Substitutions in a nanobody designed against a NUDIX hydrolase

Target, a NUDIX hydrolase from Edaphocola: MSTLFNVRVYGIVINEQQEVLLSEEQYGKHHFVKFPGGGLDYGEGAIECIHREFEEELCLRIKHCTHFYTTDFFQKSMMDDTQIISIYYIVELEEGQEIPAHSDTGILYFHPINESLESKLSLPIDKVVGRMLENKV

Starting nanobody, numbered sequentially rather than by an antibody scheme: QVKLQESGGGLVQPGGSLRLSCASSVPVSSFIAMGWYRQAPGKQRELVAGITSRGRAKYADSVKGRFTISRDDAKNTVFLQMNSLTTEDTAVYYCNAYIVRLGITEDYWGQGTQVTVSS

Co-folded model of the target and the binder:
């Protein structure tokens, strides 16, 4: 059905140097730089989703997260025939954890929150979030 | 109130096997993740194996290929099958699980079960 929704939940992790955690991922021919996160499953809430995604993909535990932004305009998936709703949380990690250089889905690294962040991000909605972060710093 | 109870520890010879169980008073599918940690005398507690609500398992490098974590949702129990044990595996093994409620992580721990690998 061409009217299905795909709900995505992403985490924004900012370190002491005002850098944000990005995930550089490849799916077939498509190459994406994005925030870590993934699809919401039936039977879980958005906060449960971001905790689960961080545990599964990054082996990281979240101490606290705060809602940042939910998309308020139409976003069509580049991968299939779904409408995307994306939910972003500011994520505070539990102390004493190492952030891996690799996840199951890609390469993880910190990128400065500056005017280059928007251009670094691959997807239109992530670019909007990148601009929002640039303005708040 | 969530309670976790470990069992299956004991004394075993090098090369032997043990199966640890962690019974939960609530459905194990309700946790974000469950796992096994261990702590040897004088050392920090370390993750041995974890399993998420979706059944995805992860292992410490030191136990990969020898240990298997699994879940039985019907029994509300998580298992750790430990094969090819060495003296380096001697520790107290703790079951852990956590949920998130209203943005707050709630951790639950068992009392621990001793595993001793000795000839």
């Amino acid at each position: 059905m061409s009217t299905l929704f795909n709900v995505r939940v992403y985490g924004i992790v900012i370190n002491e140097q005002q850098e944000v955690l990005l995930s550089e991922e490849q799916y077939g021919k498509h190459h994406f730089v994005k925030f870590p996160g993934g699809g919401l499953d039936y039977g879980e809430g958005a906060i449960e989703c971001i905790h689960r995604e961080f545990e599964e993909e990054l082996c990281l535990r979240i101490k606290h997260c705060t809602h940042f932004y939910t998309t308020d305009f139409f976003q069509k998936s580049m991968m299939d025939d779904t409408q995307i709703i994306s939910i972003y949380y500011i994520v505070e990690l539990e102390e004493g954890q190492e952030i891996p250089a690799h996840s199951d889905t890609g390469i993880l690294y910190f990128h400065p929150i500056n005017e280059s962040l928007e251009s670094k991000l691959s997807l239109p909605i992530d670019k909007v979030v990148g601009r929002m972060l640039e303005n708040k710093v | 109130q969530v309670k976790l109870q470990e069992s299956g520890g004991g004394l075993v010879q090098p090369g032997g096997s043990l199966r640890l169980s962690c019974a939960s008073s609530v459905p194990v599918s309700s946790f974000i993740a469950m796992g096994w940690y261990r702590q040897a005398p004088g050392k920090q507690r370390e993750l041995v194996a974890g399993i998420t609500s979706r059944g995805r398992a992860k292992y410490a490098d030191s136990v990969k290929g020898r240990f298997t974590i699994s879940r039985d949702d019907a029994k509300n129990t998580v298992f750790l099958q430990m094969n090819s044990l060495t003296t380096e595996d001697t520790a107290v093994y703790y079951c852990n699980a956590y949920i998130v409620r209203l943005g707050i992580t709630e951790d639950y721990w068992g009392q621990g079960t001793q595993v001793t690998v000795s000839s």

All structures and binding effects here are computed, and only experiments could confirm them.

Q: Binder Ile32 in CDR1 packs against target Glu48 and His51, while Tyr98 in CDR3 hydrogen-bonds to target Glu55 and lies against Arg61. What does I32L/Y98F do?

A: The mutant is predicted to bind far worse, with no reliable placement on the target. Leucine branches differently and phenylalanine lacks the hydrogen-bonding hydroxyl, so either could be responsible. The starting design remains the parent sequence.

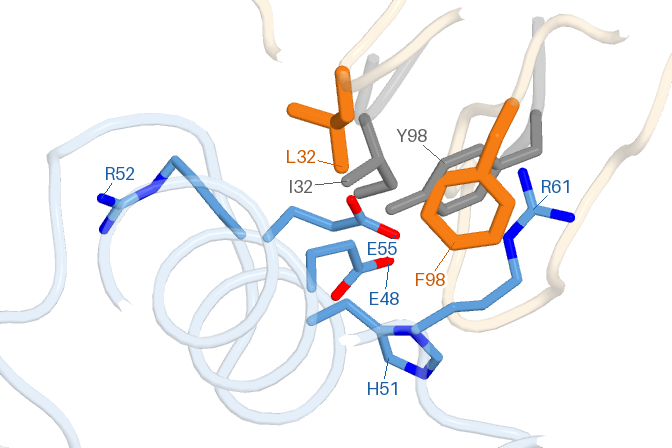
I32L/Y98F near target Glu48, His51, Glu55 and Arg61, with old side chains gray, new ones orange and target residues blue. Dashes in these pictures mark polar contacts in a single prediction; the text goes by what most predictions agree on, which may be fewer bonds.

Q: In CDR3, Thr105 grazes target His51, Arg61 and Ile62. How does T105S fare?

A: It is expected to hurt and is dropped. Serine still brushes His51 and Ile62, but binder Tyr98 switches its hydrogen bond from target Glu55 to His51. Removing a methyl group may leave this patch underfilled.

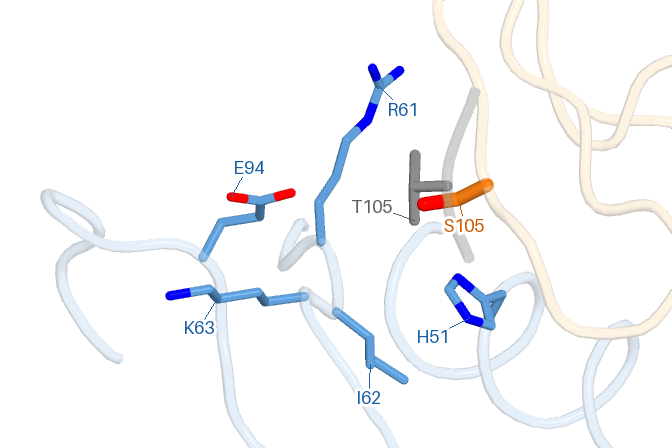
T105S beside target His51, Arg61 and Ile62.

Q: What if I32K puts a charge on the binder side chain that rests against target Glu48 and His51?

A: A large predicted loss follows, and no convincing complex forms. Although Glu48 offers an opposite charge, flexible lysine probably cannot replace isoleucine's compact, nonpolar packing.

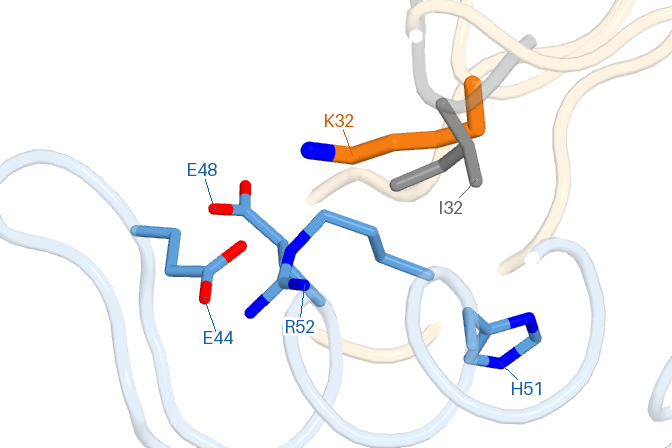
I32K with target Glu44, Glu48, His51 and Arg52.

Q: In CDR2, Thr52 contacts target Glu55 and hydrogen-bonds to Glu56. Binder Arg54 forms salt bridges with target Asp41 and Glu56, close to the like-charged Arg52. What comes of T52L/R54P?

A: This mutant is predicted to bind worse, and its position is uncertain. Leucine may crowd the glutamates, or proline may distort the loop. Neither substitution is kept.

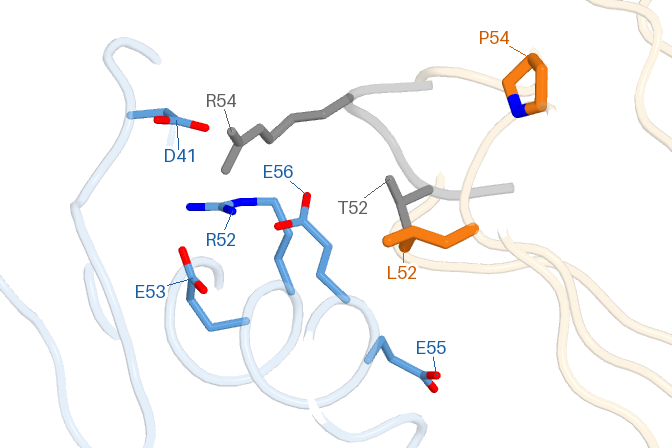
T52L/R54P among target Asp41, Arg52, Glu55 and Glu56.

Q: Binder Thr105 makes only glancing contact with target His51, Arg61 and Ile62. What about T105I?

A: The result is a predicted gain, and this mutant becomes the parent sequence. Ile105 packs against His51, although binder framework residue Asp61 now sits near the like-charged target Glu98. With serine worse and isoleucine better, added nonpolar bulk appears to suit the histidine ring.

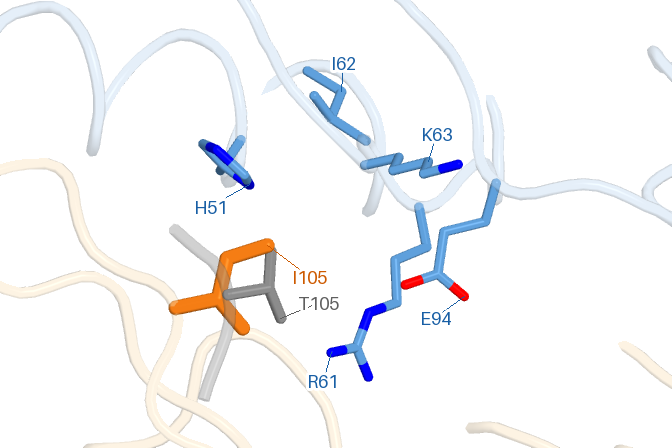
T105I beside target His51, Arg61 and Ile62.

Q: Asp107 in CDR3 forms a salt bridge with target Arg61. How does D107Q compare?

A: It is expected to hurt badly and is set aside. Gln107 still hydrogen-bonds to Arg61, but the charge pairing is gone, as is the bridge from binder Arg54 to target Glu56. A neutral partner seems a poor substitute for a carboxylate here.

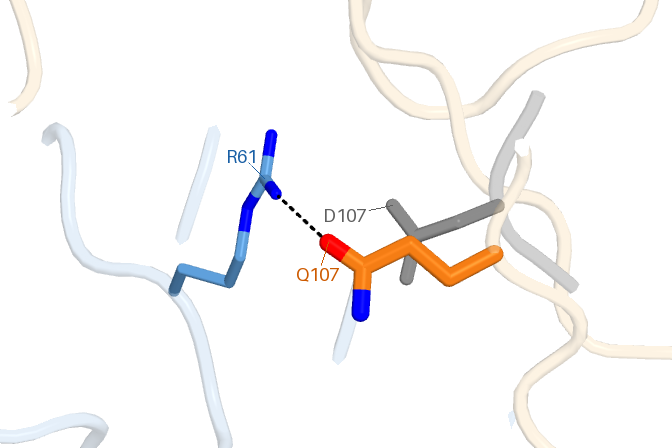
D107Q facing target Arg61.

Q: Binder Arg54 pairs with target Glu56. Lys58, also in CDR2, pairs with target Glu55 and hydrogen-bonds to the backbone of Cys59. What is the effect of R54E/K58V?

A: The mutant is predicted to bind much worse and finds no dependable pose. Glutamate could be repelled by this acidic helix, and valine cannot make lysine's polar contacts, but their effects cannot be separated.

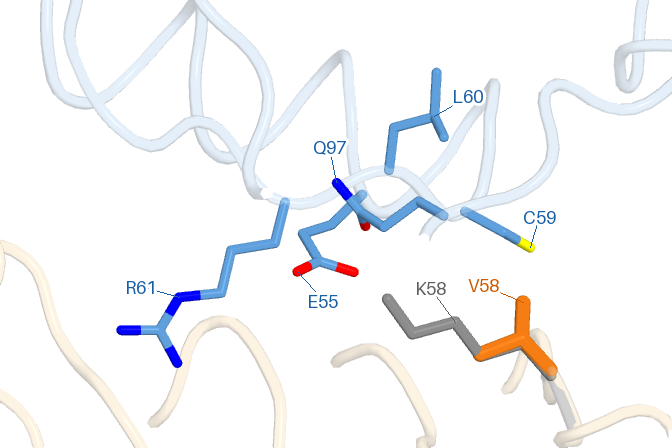
K58V, overlaid on the parent's pose, near target Glu55, Cys59 and Gln97.

Q: Binder Thr52 now sits against target Glu55 and Glu56. What happens with T52S?

A: Serine is predicted to bind better and joins the parent sequence. It keeps the Glu55 contact, while binder Arg56 trades a hydrogen bond to the backbone of target Glu56 for one to the backbone of His102. The smaller side chain may let CDR2 settle more comfortably.

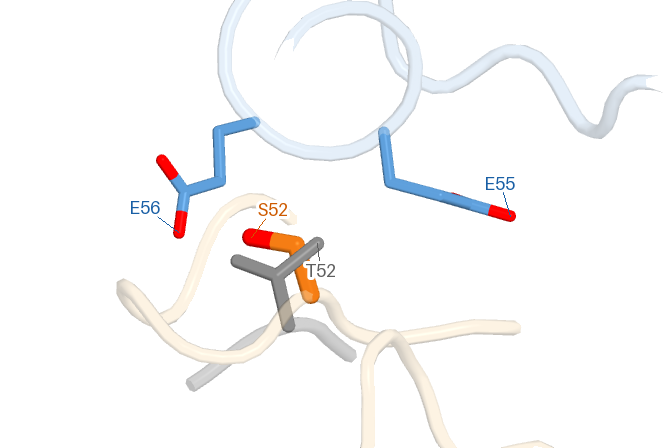
T52S against target Glu55 and Glu56.

Q: Arg56 in CDR2 hydrogen-bonds to the backbone of target Glu57 and His102, touches Cys59 and forms a salt bridge with Asp104. What does R56A do?

A: Predicted binding is about the same, so the parent sequence stands. Alanine only skims target Glu55, Glu56 and Cys59, and the contacts do not explain why giving up so much matters so little.

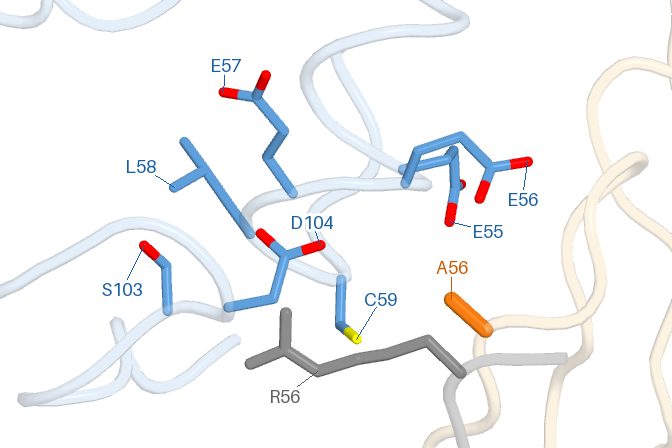
R56A near target Glu55, Glu56, Glu57, Cys59 and Asp104.

Q: Ser53 in CDR2 hydrogen-bonds to target Glu56, and binder Tyr98 to Glu55 while resting on Arg61. How does S53I/Y98W fare?

A: It brings a large predicted loss, with no credible binding arrangement. Both substitutions remove a hydroxyl and add bulk, so either could disturb the fit against the glutamates.

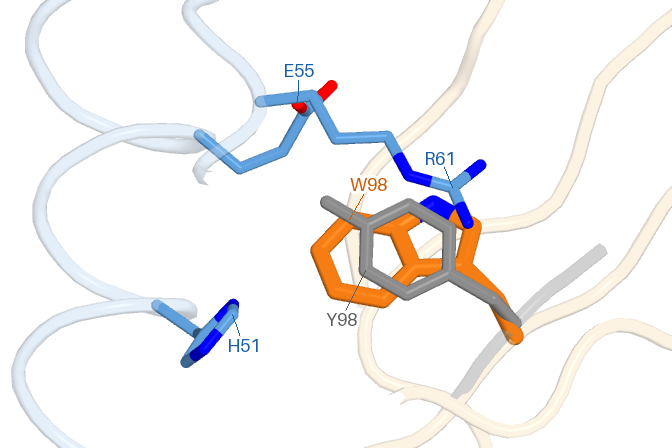
Y98W with target His51, Glu55 and Arg61.

Q: Gly103 in CDR3 lies at the fringe of target Ile47 and Glu48. What follows from G103L?

A: The substitution is expected to hurt greatly and is discarded. Leucine does pack against Ile47, so that contact does not explain the result. The loop may need a backbone shape that glycine adopts more easily.

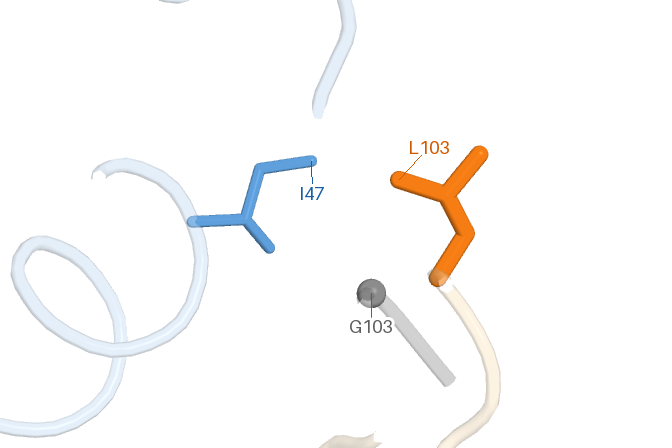
G103L next to target Ile47.

Q: Binder Arg54 forms a salt bridge with target Glu56 and lies near the positive Arg52. What about R54K?

A: No real change is predicted, and the parent sequence is retained. Lysine keeps the Glu56 bridge and avoids the close approach to target Arg52, suggesting that this repulsion costs little.

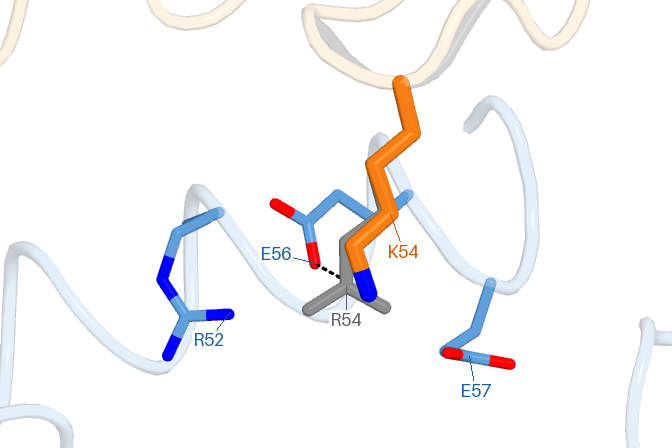
R54K near target Arg52, Glu56 and Glu57.

Q: Ala33 in CDR1 packs against target Glu55, and binder Arg54 pairs with Glu56. What does A33G/R54K do?

A: This mutant is predicted to bind better and becomes the parent sequence. Gly33 only brushes Glu55, and Lys54 keeps the salt bridge. Binder Arg56 gains contact with target Leu58 and binder Asn96 hydrogen-bonds to target Arg61, while binder Ser53 loses its bond to Glu56. Since R54K alone is neutral, the gain points to A33G or to the pairing, perhaps because removing a methyl lets the binder reseat.

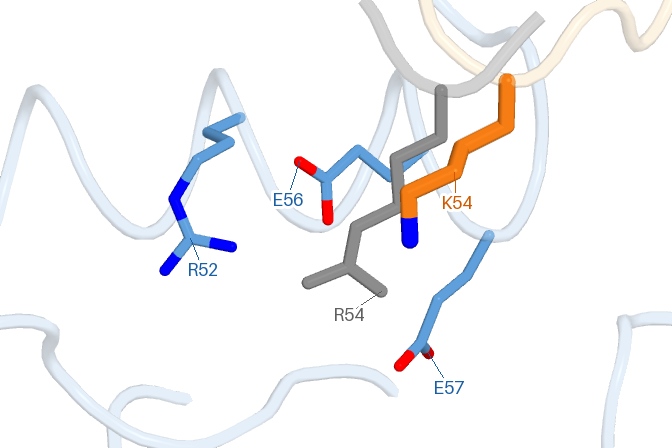
The R54K part of A33G/R54K, with target Arg52, Glu56 and Glu57.

Q: Binder Ile32 now rests on target His51 and Glu55. How does I32A compare?

A: There is a predicted loss, so isoleucine stays. Alanine scarcely reaches Glu55, and binder Arg56 loses its hydrogen bond to the backbone of target Glu57. Together with the lysine result, this suggests that the site needs a sizeable nonpolar side chain.

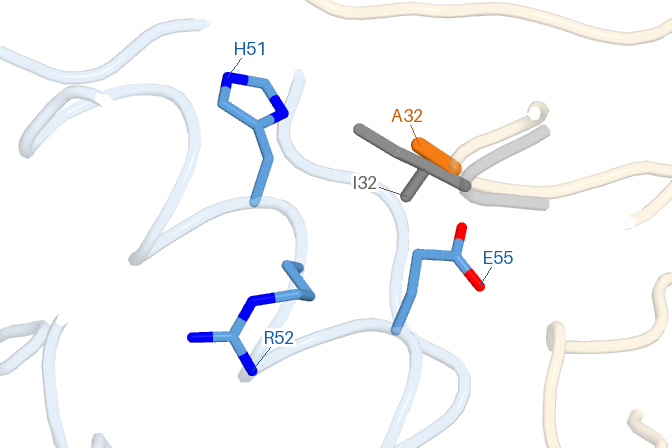
I32A beside target His51, Arg52 and Glu55.

Q: Leu102 in CDR3 makes slight contact with target Glu48. What comes of L102F?

A: The mutant is expected to bind much like the parent sequence and is not adopted. Phe102 hydrogen-bonds to Glu48 through its backbone, so the ring itself probably adds little.

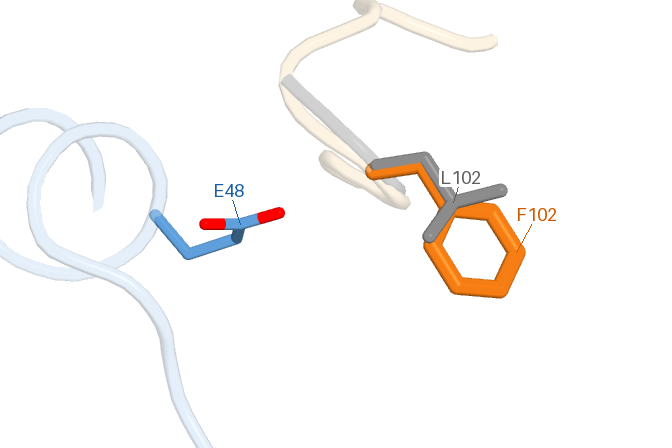
L102F next to target Glu48.

Q: Binder Ser53 now just grazes target Glu56, while Tyr98 still hydrogen-bonds to Glu55 and lies against Arg61. What is the effect of S53N/Y98D?

A: Predicted binding is far worse, and the complex cannot be placed with confidence. Aspartate removes the ring and brings negative charge near Glu55, a plausible cause, though the larger asparagine may also contribute.

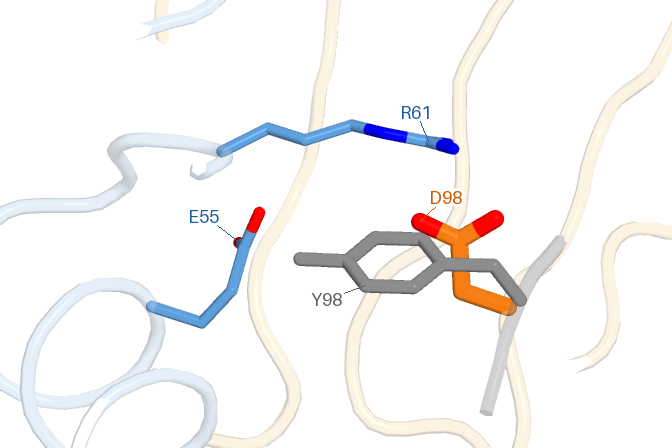
Y98D, overlaid on the parent's pose, by target Glu55 and Arg61.

Q: Binder Lys54 packs against target Glu56 and forms a salt bridge with it. What happens with K54Q?

A: The prediction hardly moves, and lysine stays. Glutamine keeps the packing without the bridge, so positive charge appears optional here.

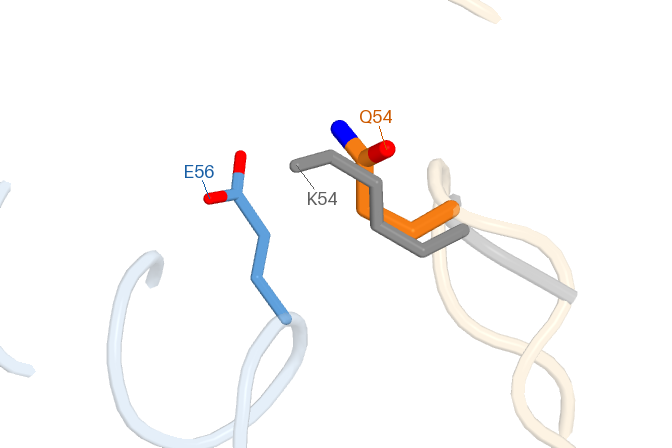
K54Q facing target Glu56.

Q: Binder Arg56 lies along target Glu57, Leu58 and Cys59, hydrogen-bonds to the backbone of Glu57 and His102, and pairs with Asp104. What does R56F do?

A: It is expected to hurt and is left out. Phenylalanine packs against target Glu56, Cys59 and Asp104, and binder Lys54 picks up a salt bridge to Asp104. Because alanine is tolerated in an earlier parent, a bulky ring among acidic groups is a likelier cause than the lost hydrogen bonds alone.

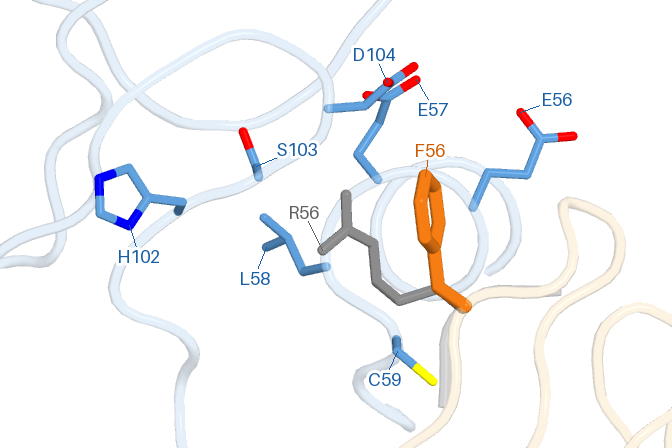
R56F among target Glu56, Glu57, Cys59, His102 and Asp104.

The best design overall carries A33G/T52S/R54K/T105I. It is predicted to bind far better than the starting nanobody, and its interface is modelled with confidence.

Final sequence: QVKLQESGGGLVQPGGSLRLSCASSVPVSSFIGMGWYRQAPGKQRELVAGISSKGRAKYADSVKGRFTISRDDAKNTVFLQMNSLTTEDTAVYYCNAYIVRLGIIEDYWGQGTQVTVSS

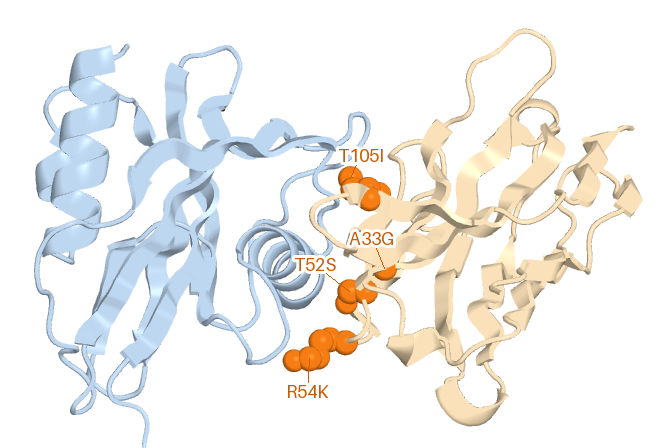
The whole final complex, with the target pale blue, the binder pale orange and side chains that differ from the start shown as orange spheres.

The predictions favor a binder that covers the target helix bearing Glu48, His51, Glu55 and Glu56 and reaches Arg61 in the following loop. Around His51 they favor branched, nonpolar side chains: isoleucine at binder positions 32 and 105, alongside Val100, which is untested. Opposite target Arg61 they favor the negative charge of binder Asp107. Binder Tyr98 spans target Glu55 and Arg61, and Lys58 reaches Cys59 and Gln97. Both seem worth keeping, although neither is ever changed alone.

Small residues are favored near target Glu55, with serine at binder position 52 and probably glycine at 33. Binder position 54 accepts arginine, lysine or glutamine, position 56 arginine or alanine, and position 102 leucine or phenylalanine. On the binder, the predictions argue against lysine or alanine at 32, serine at 105, an aromatic ring at 56, leucine in place of Gly103, and neutralizing Asp107.